# Side-chain replacements in a nanobody against an SgcJ/EcaC family oxidoreductase

Target, an SgcJ/EcaC family oxidoreductase from Streptomyces phaeochromogenes: MGSAGSALPQLKRLIQRQADAWNRGDGTAFANTYAEDAEFITFDGTHLRGRPEMARNFQIYFDHYTKGTRLVFTKVPVTLRYPTPTTAVMITNGCVANPGEPECRPDSHSVQTYVAAHRERGWELVSFQNTRVQNLLPPPRT

Starting binder, a nanobody (VHH): QVQLQESGGGLVQPGGSLRLSCAASGTSDYILDMGWYRQAPGKERELVASIGPFGGTKYAESVEGRFTISRDNVKNTLYLQMNSLKPEDTAMYYCRDNNRGSWGQGTQVTVSS

Computed backbone of the complex, before any changes:
């Protein structure tokens, strides 16, 4: 029942597949990086449950509300912890870049919490939550 | 069976403001792609504004900068704030669940001097 080893290599592959799917606007491929029963919480508090709901809503977003943005992970991992031998909690940093722009939008920097479970086929992402970073410093004085 | 009920229409002078509401009932799921459409007499129904998954929004060019769509997920209610109203904004305004294709019955907005 113990872990087969570090989750990090498999989690990095899943996250790369997520970025690839985002970058080409593929909602099904994006959702397939999660377990069938995964819980997905967006930066605005929307709670999507399971792959079909994720795939449908990401596809609507990619088709009708985004213009080919790129999902960028800037630190993987910030933290990786194993509360049990079969459970991993990973914190990452990420952001979004506009098409053709090398840098992320300043307002898109975010922190992700992933929960992964070690199951029959290895580590699977079972929960996700995203928080946008806000910079609340006063504006520079003139 | 999603049910949509619009309210907030009325008669207003040019330059005035109205706030439309659309209450959704009959589902426990989020309605994550919703829109306001309008139809003037003798014209086809047209998109005014929509709000999609994760808060993405779109506006018809004729209303951009004047109208603001928003959503309250707790109340399951869609809003349209309409400012700087013009006579050409006169129409029946309809709320739509874009996922299911369900329509409300509409609320009349009339902009007249």
């Amino acid at each position: 029942m113990g872990s087969a080893g570090s989750a990090l290599p498999q989690l990095k592959r899943l996250i790369q597949r997520q970025a690839d799917a985002w970058n080409r606007g593929d909602g099904t491929a994006f959702a397939n990086t999660y377990a069938e029963d995964a819980e997905f919480i967006t930066f605005d508090g929307t709670h999507l449950r399971g792959r079909p709901e994720m795939a449908r809503n990401f596809q609507i977003y990619f088709d009708h509300y985004t213009k080919g943005t790129r999902l960028v992970f800037t630190k993987v991992p910030v933290t990786l912890r194993y509360p049990t031998p079969t459970t991993a909690v990973m914190i990452t940093n990420g952001c979004v870049a506009n098409p053709g722009e090398p840098e992320c939008r300043p307002d898109s920097h975010s922190v992700q919490t992933y929960v992964a479970a070690h199951r029959e086929r290895g580590w699977e992402l079972v929960s996700f939550q995203n928080t946008r970073v806000q910079n609340l410093l006063p504006p520079p004085r003139t | 069976q999603v049910q949509l009920q619009e309210s907030g229409g009325g008669l207003v002078q040019p330059g005035g403001s109205l706030r439309l509401s659309c209450a959704a009932s009959g589902t426990s799921d989020y309605i994550l792609d919703m829109g306001w459409y309008r139809q003037a007499p003798g014209k086809e129904r047209e998109l005014v504004a929509s709000i999609g998954p994760f808060g993405g929004t779109k506006y018809a060019e004729s209303v951009e900068g004047r109208f603001t769509i928003s959503r309250d997920n707790v109340k399951n209610t869609l809003y349209l704030q309409m400012n700087s109203l013009k006579p050409e904004d006169t129409a029946m305004y309809y709320c739509r669940d874009n996922n299911r294709g369900s329509w409300g019955q509409g609320t009349q907005v009339t902009v007249s001097s």

The target site has a helical part (Glu53, Arg56, Asn57, Phe58, Ile60, Tyr61, His64 and Tyr65) beside strand residues Thr42, Thr46, His47 and Leu48 and loop residues Phe43 and Asp44. The starting binder meets it through Tyr30, Leu32 and Asp33 in its first binding loop, CDR1, and Ser50, Pro53, Phe54 and Lys58 in CDR2. Numbering is sequential along each chain.

All structures and binding effects here are computed predictions, not measurements. Each trial modifies the baseline, the best design so far, and is compared with it.

1. Leu32Ala shortens a CDR1 side chain that rests against target Thr46, Leu48 and Asn57. The modelled interaction gets much weaker, and the baseline is unchanged. The variant has no reliable predicted placement on the target. Leucine spans the strand and helical parts of the site, and a single methyl group probably cannot fill that space.

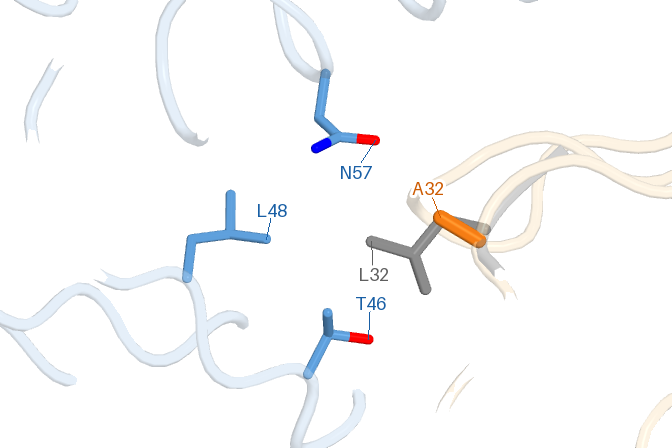
Leu32Ala overlaid on the baseline pose, with the old side chain gray, the new one orange, and target Thr46, Leu48 and Asn57 blue. Here and below, any dashes link polar atoms that lie close in one sampled model; the text counts only contacts that most of the models share.

2. Gly52Asp adds an acidic side chain in CDR2, where glycine only grazes target Tyr65. The result is a much weaker modelled interaction, so glycine stays. No dependable bound structure emerges. A carboxylate may crowd this aromatic part of the target, and burying its charge would be costly.

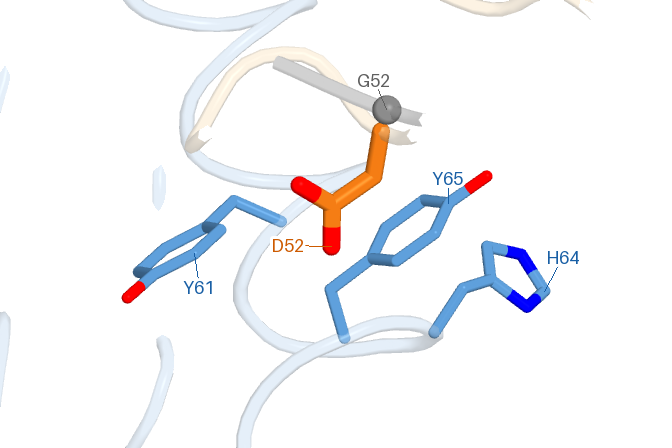
Gly52Asp overlaid on the baseline pose, near target Tyr61, His64 and Tyr65.

3. Gly52Asn puts a neutral amide in place of the same glycine beside target Tyr65. Again the modelled interaction gets much weaker, and the replacement is dropped. The binder's position is also uncertain. Since charged and neutral side chains of similar size both do poorly, the likelier cause is a lack of room or a backbone shape that needs glycine.

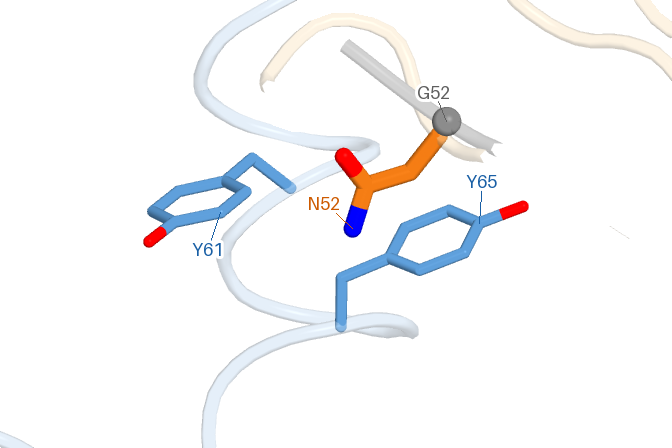
Gly52Asn overlaid on the baseline pose, beside target Tyr61 and Tyr65.

4. Leu32Gln and Gly56Val are made together. The leucine contacts target Thr46, Leu48 and Asn57, while the CDR2 glycine brushes target Tyr65. The modelled interaction stays about the same, and neither replacement is kept. Gln32 still lies against target Leu48 and Asn57, trading the Thr46 contact for a hydrogen bond to Glu53. Val56 meets target Tyr61 and Tyr65, and binder Lys58 gains a hydrogen bond to the backbone of target His64. The two replacements may each be neutral, or their effects may cancel.

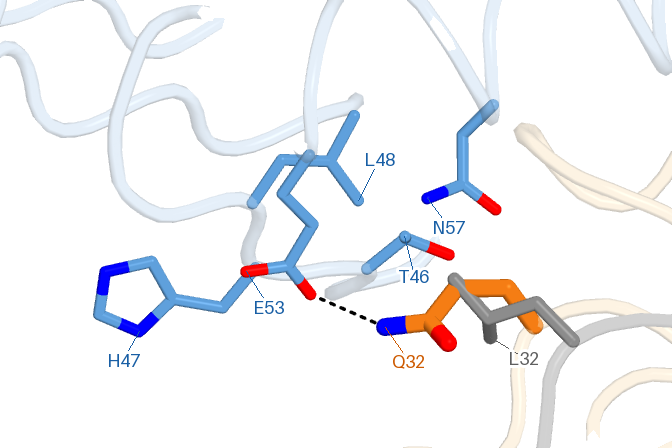
Leu32Gln with target Thr46, His47, Leu48, Glu53 and Asn57.

5. Tyr30Phe removes the hydroxyl from a CDR1 ring lying against target His47, and Gly56Arg adds a long, positive side chain where glycine skims target Tyr65. Together they make the modelled interaction much weaker and are discarded. No trustworthy contacts can be assigned. Arginine may be harder to accommodate than valine at position 56, but its effect cannot be separated from the loss of the hydroxyl.

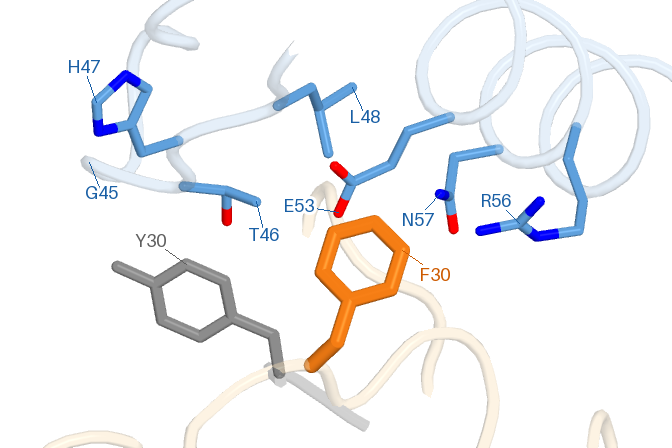
Tyr30Phe overlaid on the baseline pose, among target residues including Thr46, His47, Leu48 and Glu53.

6. Pro53Ile replaces a CDR2 proline nestled against target Asn57, Ile60 and Tyr65. The modelled interaction becomes far weaker, and proline is retained. The variant cannot be placed with confidence. Isoleucine is also nonpolar, so the position probably depends on the compact ring of proline or on the way it restrains the loop.

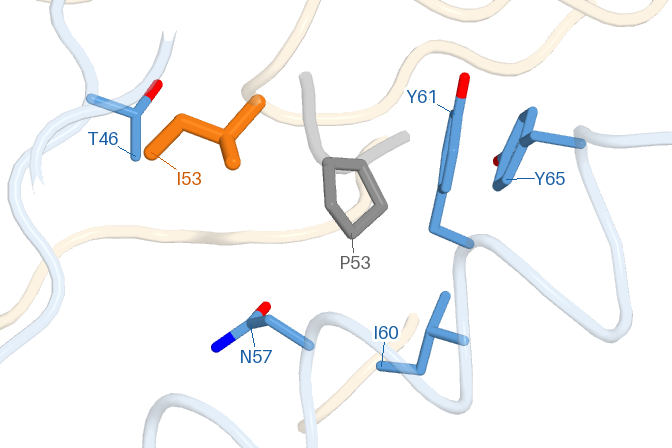
Pro53Ile overlaid on the baseline pose, with target Thr46, Asn57, Ile60, Tyr61 and Tyr65.

7. Pro53Asn exchanges that proline, with its contacts to target Asn57, Ile60 and Tyr65, for a polar residue common in turns. This too gives a much weaker modelled interaction, leaving the baseline as it is. The predicted binding arrangement is unreliable. Like isoleucine, asparagine lacks the ring, which supports the inference that shape or rigidity matters here.

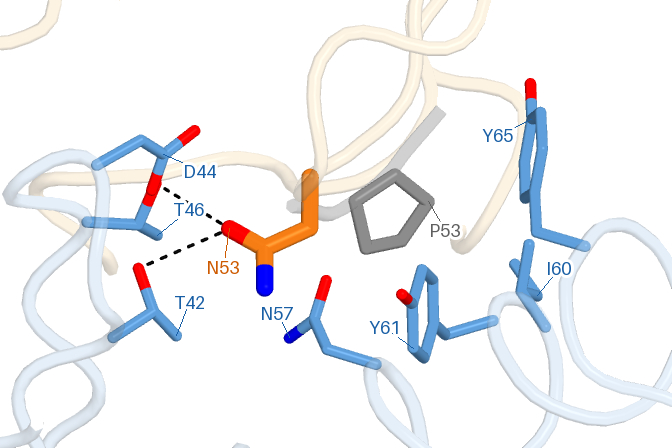
Pro53Asn among target residues including Asn57, Ile60, Tyr61 and Tyr65.

8. Thr57Trp introduces a large aromatic side chain at a CDR2 position in only marginal contact with target Tyr65. The modelled interaction gets stronger, and Trp57 enters the baseline. Tryptophan makes the same marginal contact, so the contacts do not explain the gain. An indirect effect on the loop's conformation is possible.

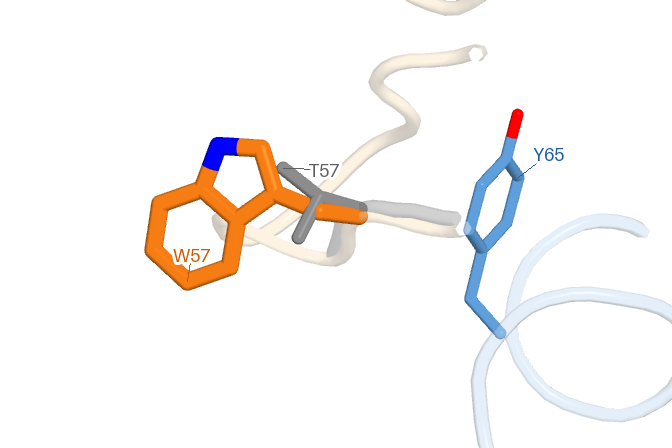
Thr57Trp beside target Tyr65.

9. Asp33Tyr changes a CDR1 aspartate that sits against target Ile60 and Tyr65 and forms a hydrogen bond with the latter. A much weaker modelled interaction follows, and aspartate stays. The variant settles into no convincing position. The larger ring probably cannot reproduce the hydrogen bond made by the short carboxylate side chain.

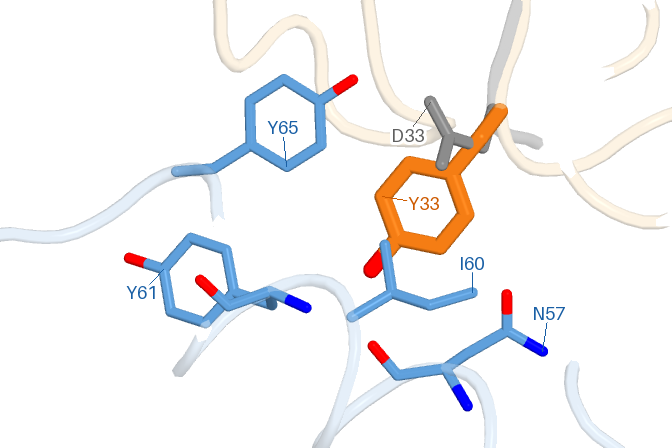
Asp33Tyr overlaid on the baseline pose, with target Asn57, Ile60, Tyr61 and Tyr65.

10. Asp33Leu swaps the same aspartate, a partner of target Ile60 and Tyr65, for a nonpolar residue of similar shape. The modelled interaction again gets much weaker, so leucine is not kept. Its contacts cannot be read reliably. With bulk changed less than in trial 9, the result suggests that this position needs a well-placed hydrogen-bond acceptor.

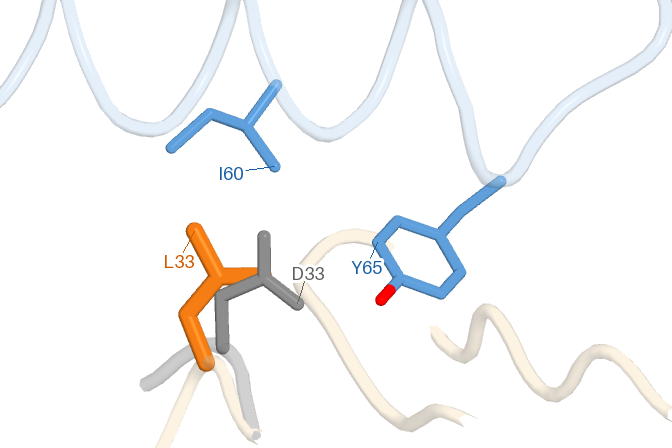
Asp33Leu overlaid on the baseline pose, next to target Ile60 and Tyr65.

11. Pro53Gly is paired with Asn99Val. The proline contacts target Asn57, Ile60 and Tyr65, and the asparagine, in CDR3, lightly touches target Asn57 and Ile60. With both replaced, the modelled interaction is far weaker and the baseline stands. No credible complex is predicted. Losing proline could be sufficient, given trials 6 and 7, but the contribution of valine is unknown.

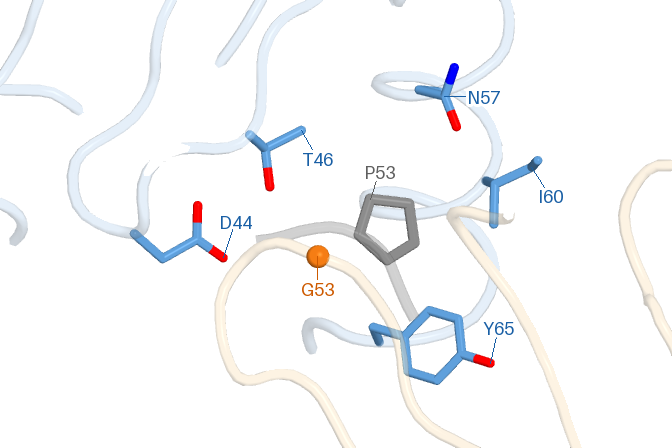
Pro53Gly overlaid on the baseline pose, with target Asp44, Thr46, Asn57, Ile60 and Tyr65.

12. Tyr30Asn places a small amide in CDR1. Although the tyrosine touches target His47 in the starting design, it has no consistent target contact in the current baseline. The modelled interaction grows stronger, and Asn30 is carried forward with Trp57. Asparagine forms hydrogen bonds to the backbone of target His47 and to target Glu53. An amide can both donate and accept such bonds, which probably suits this polar spot better than a loosely held ring.

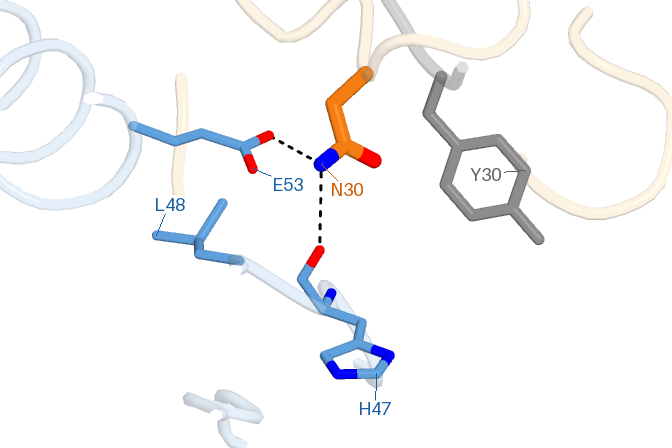
Tyr30Asn with target His47, Leu48 and Glu53.

13. Asn98Trp enlarges a CDR3 residue that just reaches target Tyr65. This makes the modelled interaction much weaker, and the replacement is dropped. Trp98 finds no stable target contact. Elsewhere, binder Phe54 gains contact with target Thr46, the backbone of binder Gly55 hydrogen-bonds to target Asp44, and binder Lys58 hydrogen-bonds to the backbone of target His64. However, binder Asn30 loses its bond to target Glu53. The bulky ring may shift the binder into a poorer fit despite the added contacts.

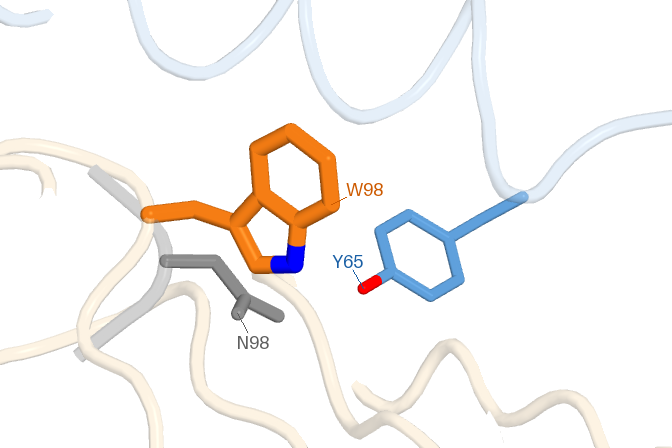
Asn98Trp shown with target Tyr65.

14. Ile51Leu and Asn99Glu are introduced together. The CDR2 isoleucine has only a glancing contact with target Tyr65, as the CDR3 asparagine does with target Arg56 and Ile60. The modelled interaction gets stronger, and both join the baseline. Leu51 remains peripheral, whereas Glu99 forms a salt bridge with target Arg56 and lies against Ile60. The longer, negative side chain is a plausible source of the gain, although neither replacement is tested alone.

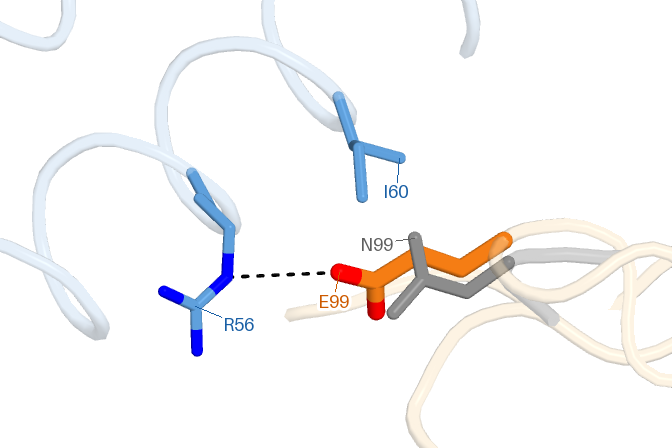
Asn99Glu with target Arg56 and Ile60.

15. Asn30Met substitutes a flexible, nonpolar side chain for the amide that hydrogen-bonds to target Glu53 and the His47 backbone. The modelled interaction gets weaker, so asparagine remains. Methionine only brushes target Thr46 and His47, and binder Leu32 loses its contact with target Asn57. The missing hydrogen bonds are the likely cause, in agreement with trial 12.

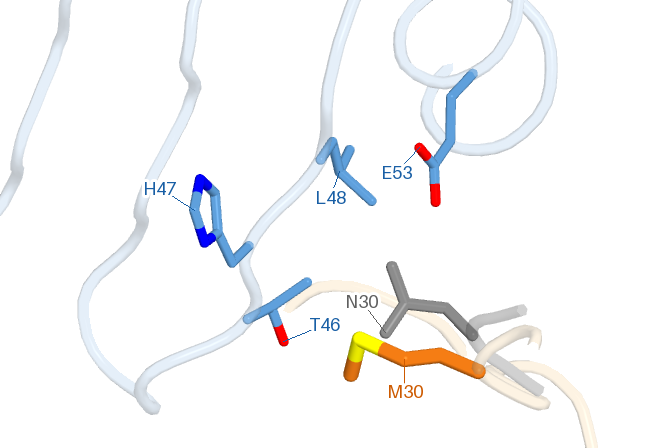
Asn30Met with target Thr46, His47, Leu48 and Glu53.

16. Asp33Tyr is repeated on a baseline that now also contains Asn30, Leu51 and Glu99. The aspartate still contacts target Ile60 and Tyr65, with a hydrogen bond to Tyr65. Once more the modelled interaction gets much weaker, and aspartate is kept. This time contacts can be assigned: Tyr33 lies against target Ile60, His64 and Tyr65 but lacks that hydrogen bond. The backbone of binder Gly52 gains one to target Tyr65, while packing is lost between binder Leu32 and target Asn57, and between binder Ser50 and target Tyr65. The ring's contacts apparently cannot offset the lost carboxylate bond and the disturbed neighbours.

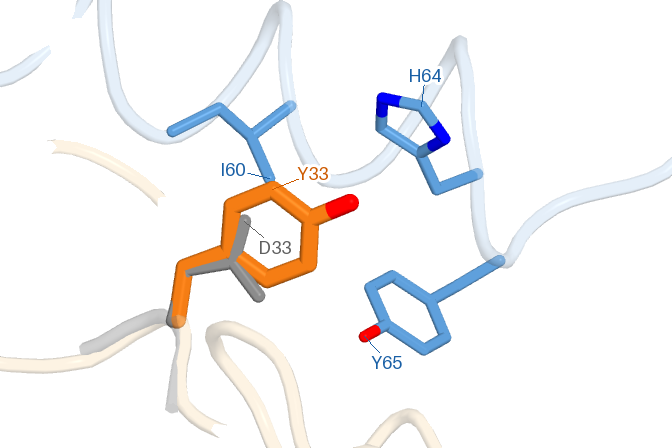
Asp33Tyr with target Ile60, His64 and Tyr65.

The best design carries Tyr30Asn, Ile51Leu, Thr57Trp and Asn99Glu. Its modelled interaction is much stronger than that of the starting binder, and its interface is predicted with confidence.

Final sequence: QVQLQESGGGLVQPGGSLRLSCAASGTSDNILDMGWYRQAPGKERELVASLGPFGGWKYAESVEGRFTISRDNVKNTLYLQMNSLKPEDTAMYYCRDNERGSWGQGTQVTVSS

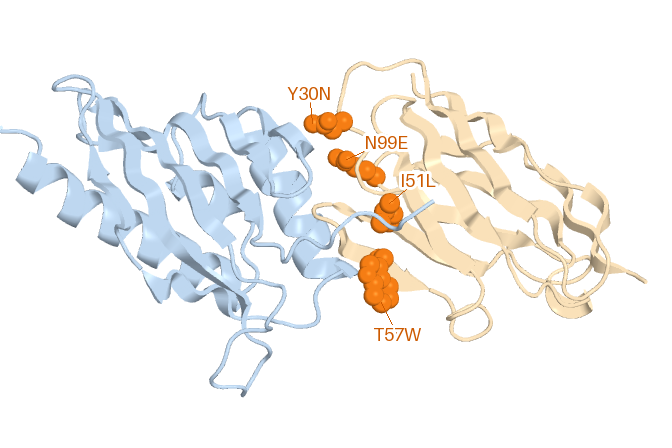
The final complex, with the target pale blue, the binder pale orange and the side chains that differ from the start as orange spheres.

The predictions favor a closely fitted core built from CDR1 and CDR2. Binder Asp33 and Ser50 hydrogen-bond to target Tyr65, and binder Lys58 rests against it. Binder position 52 does best as glycine, and position 53 as proline against target Asn57, Ile60 and Tyr65. Binder position 32 appears to need about the reach of leucine, with glutamine tolerated alongside Val56. Binder Phe54 lays an aromatic ring against target Thr42, Leu48, Asn57, Phe58 and Tyr61, although it is never varied, nor are Ser50 and Lys58.

Around this core, the predictions favor matched polar groups: a small amide at binder position 30 for target His47 and Glu53, and probably an acid at position 99 for target Arg56, tested only with Leu51. Tryptophan is favored at binder position 57 for reasons the contacts leave open. In the binder, the predictions argue against shrinking Leu32 to alanine, giving Gly52 an acid or amide, removing the Pro53 ring, exchanging Asp33 or Asn30 for hydrophobic residues, and placing tryptophan at position 98.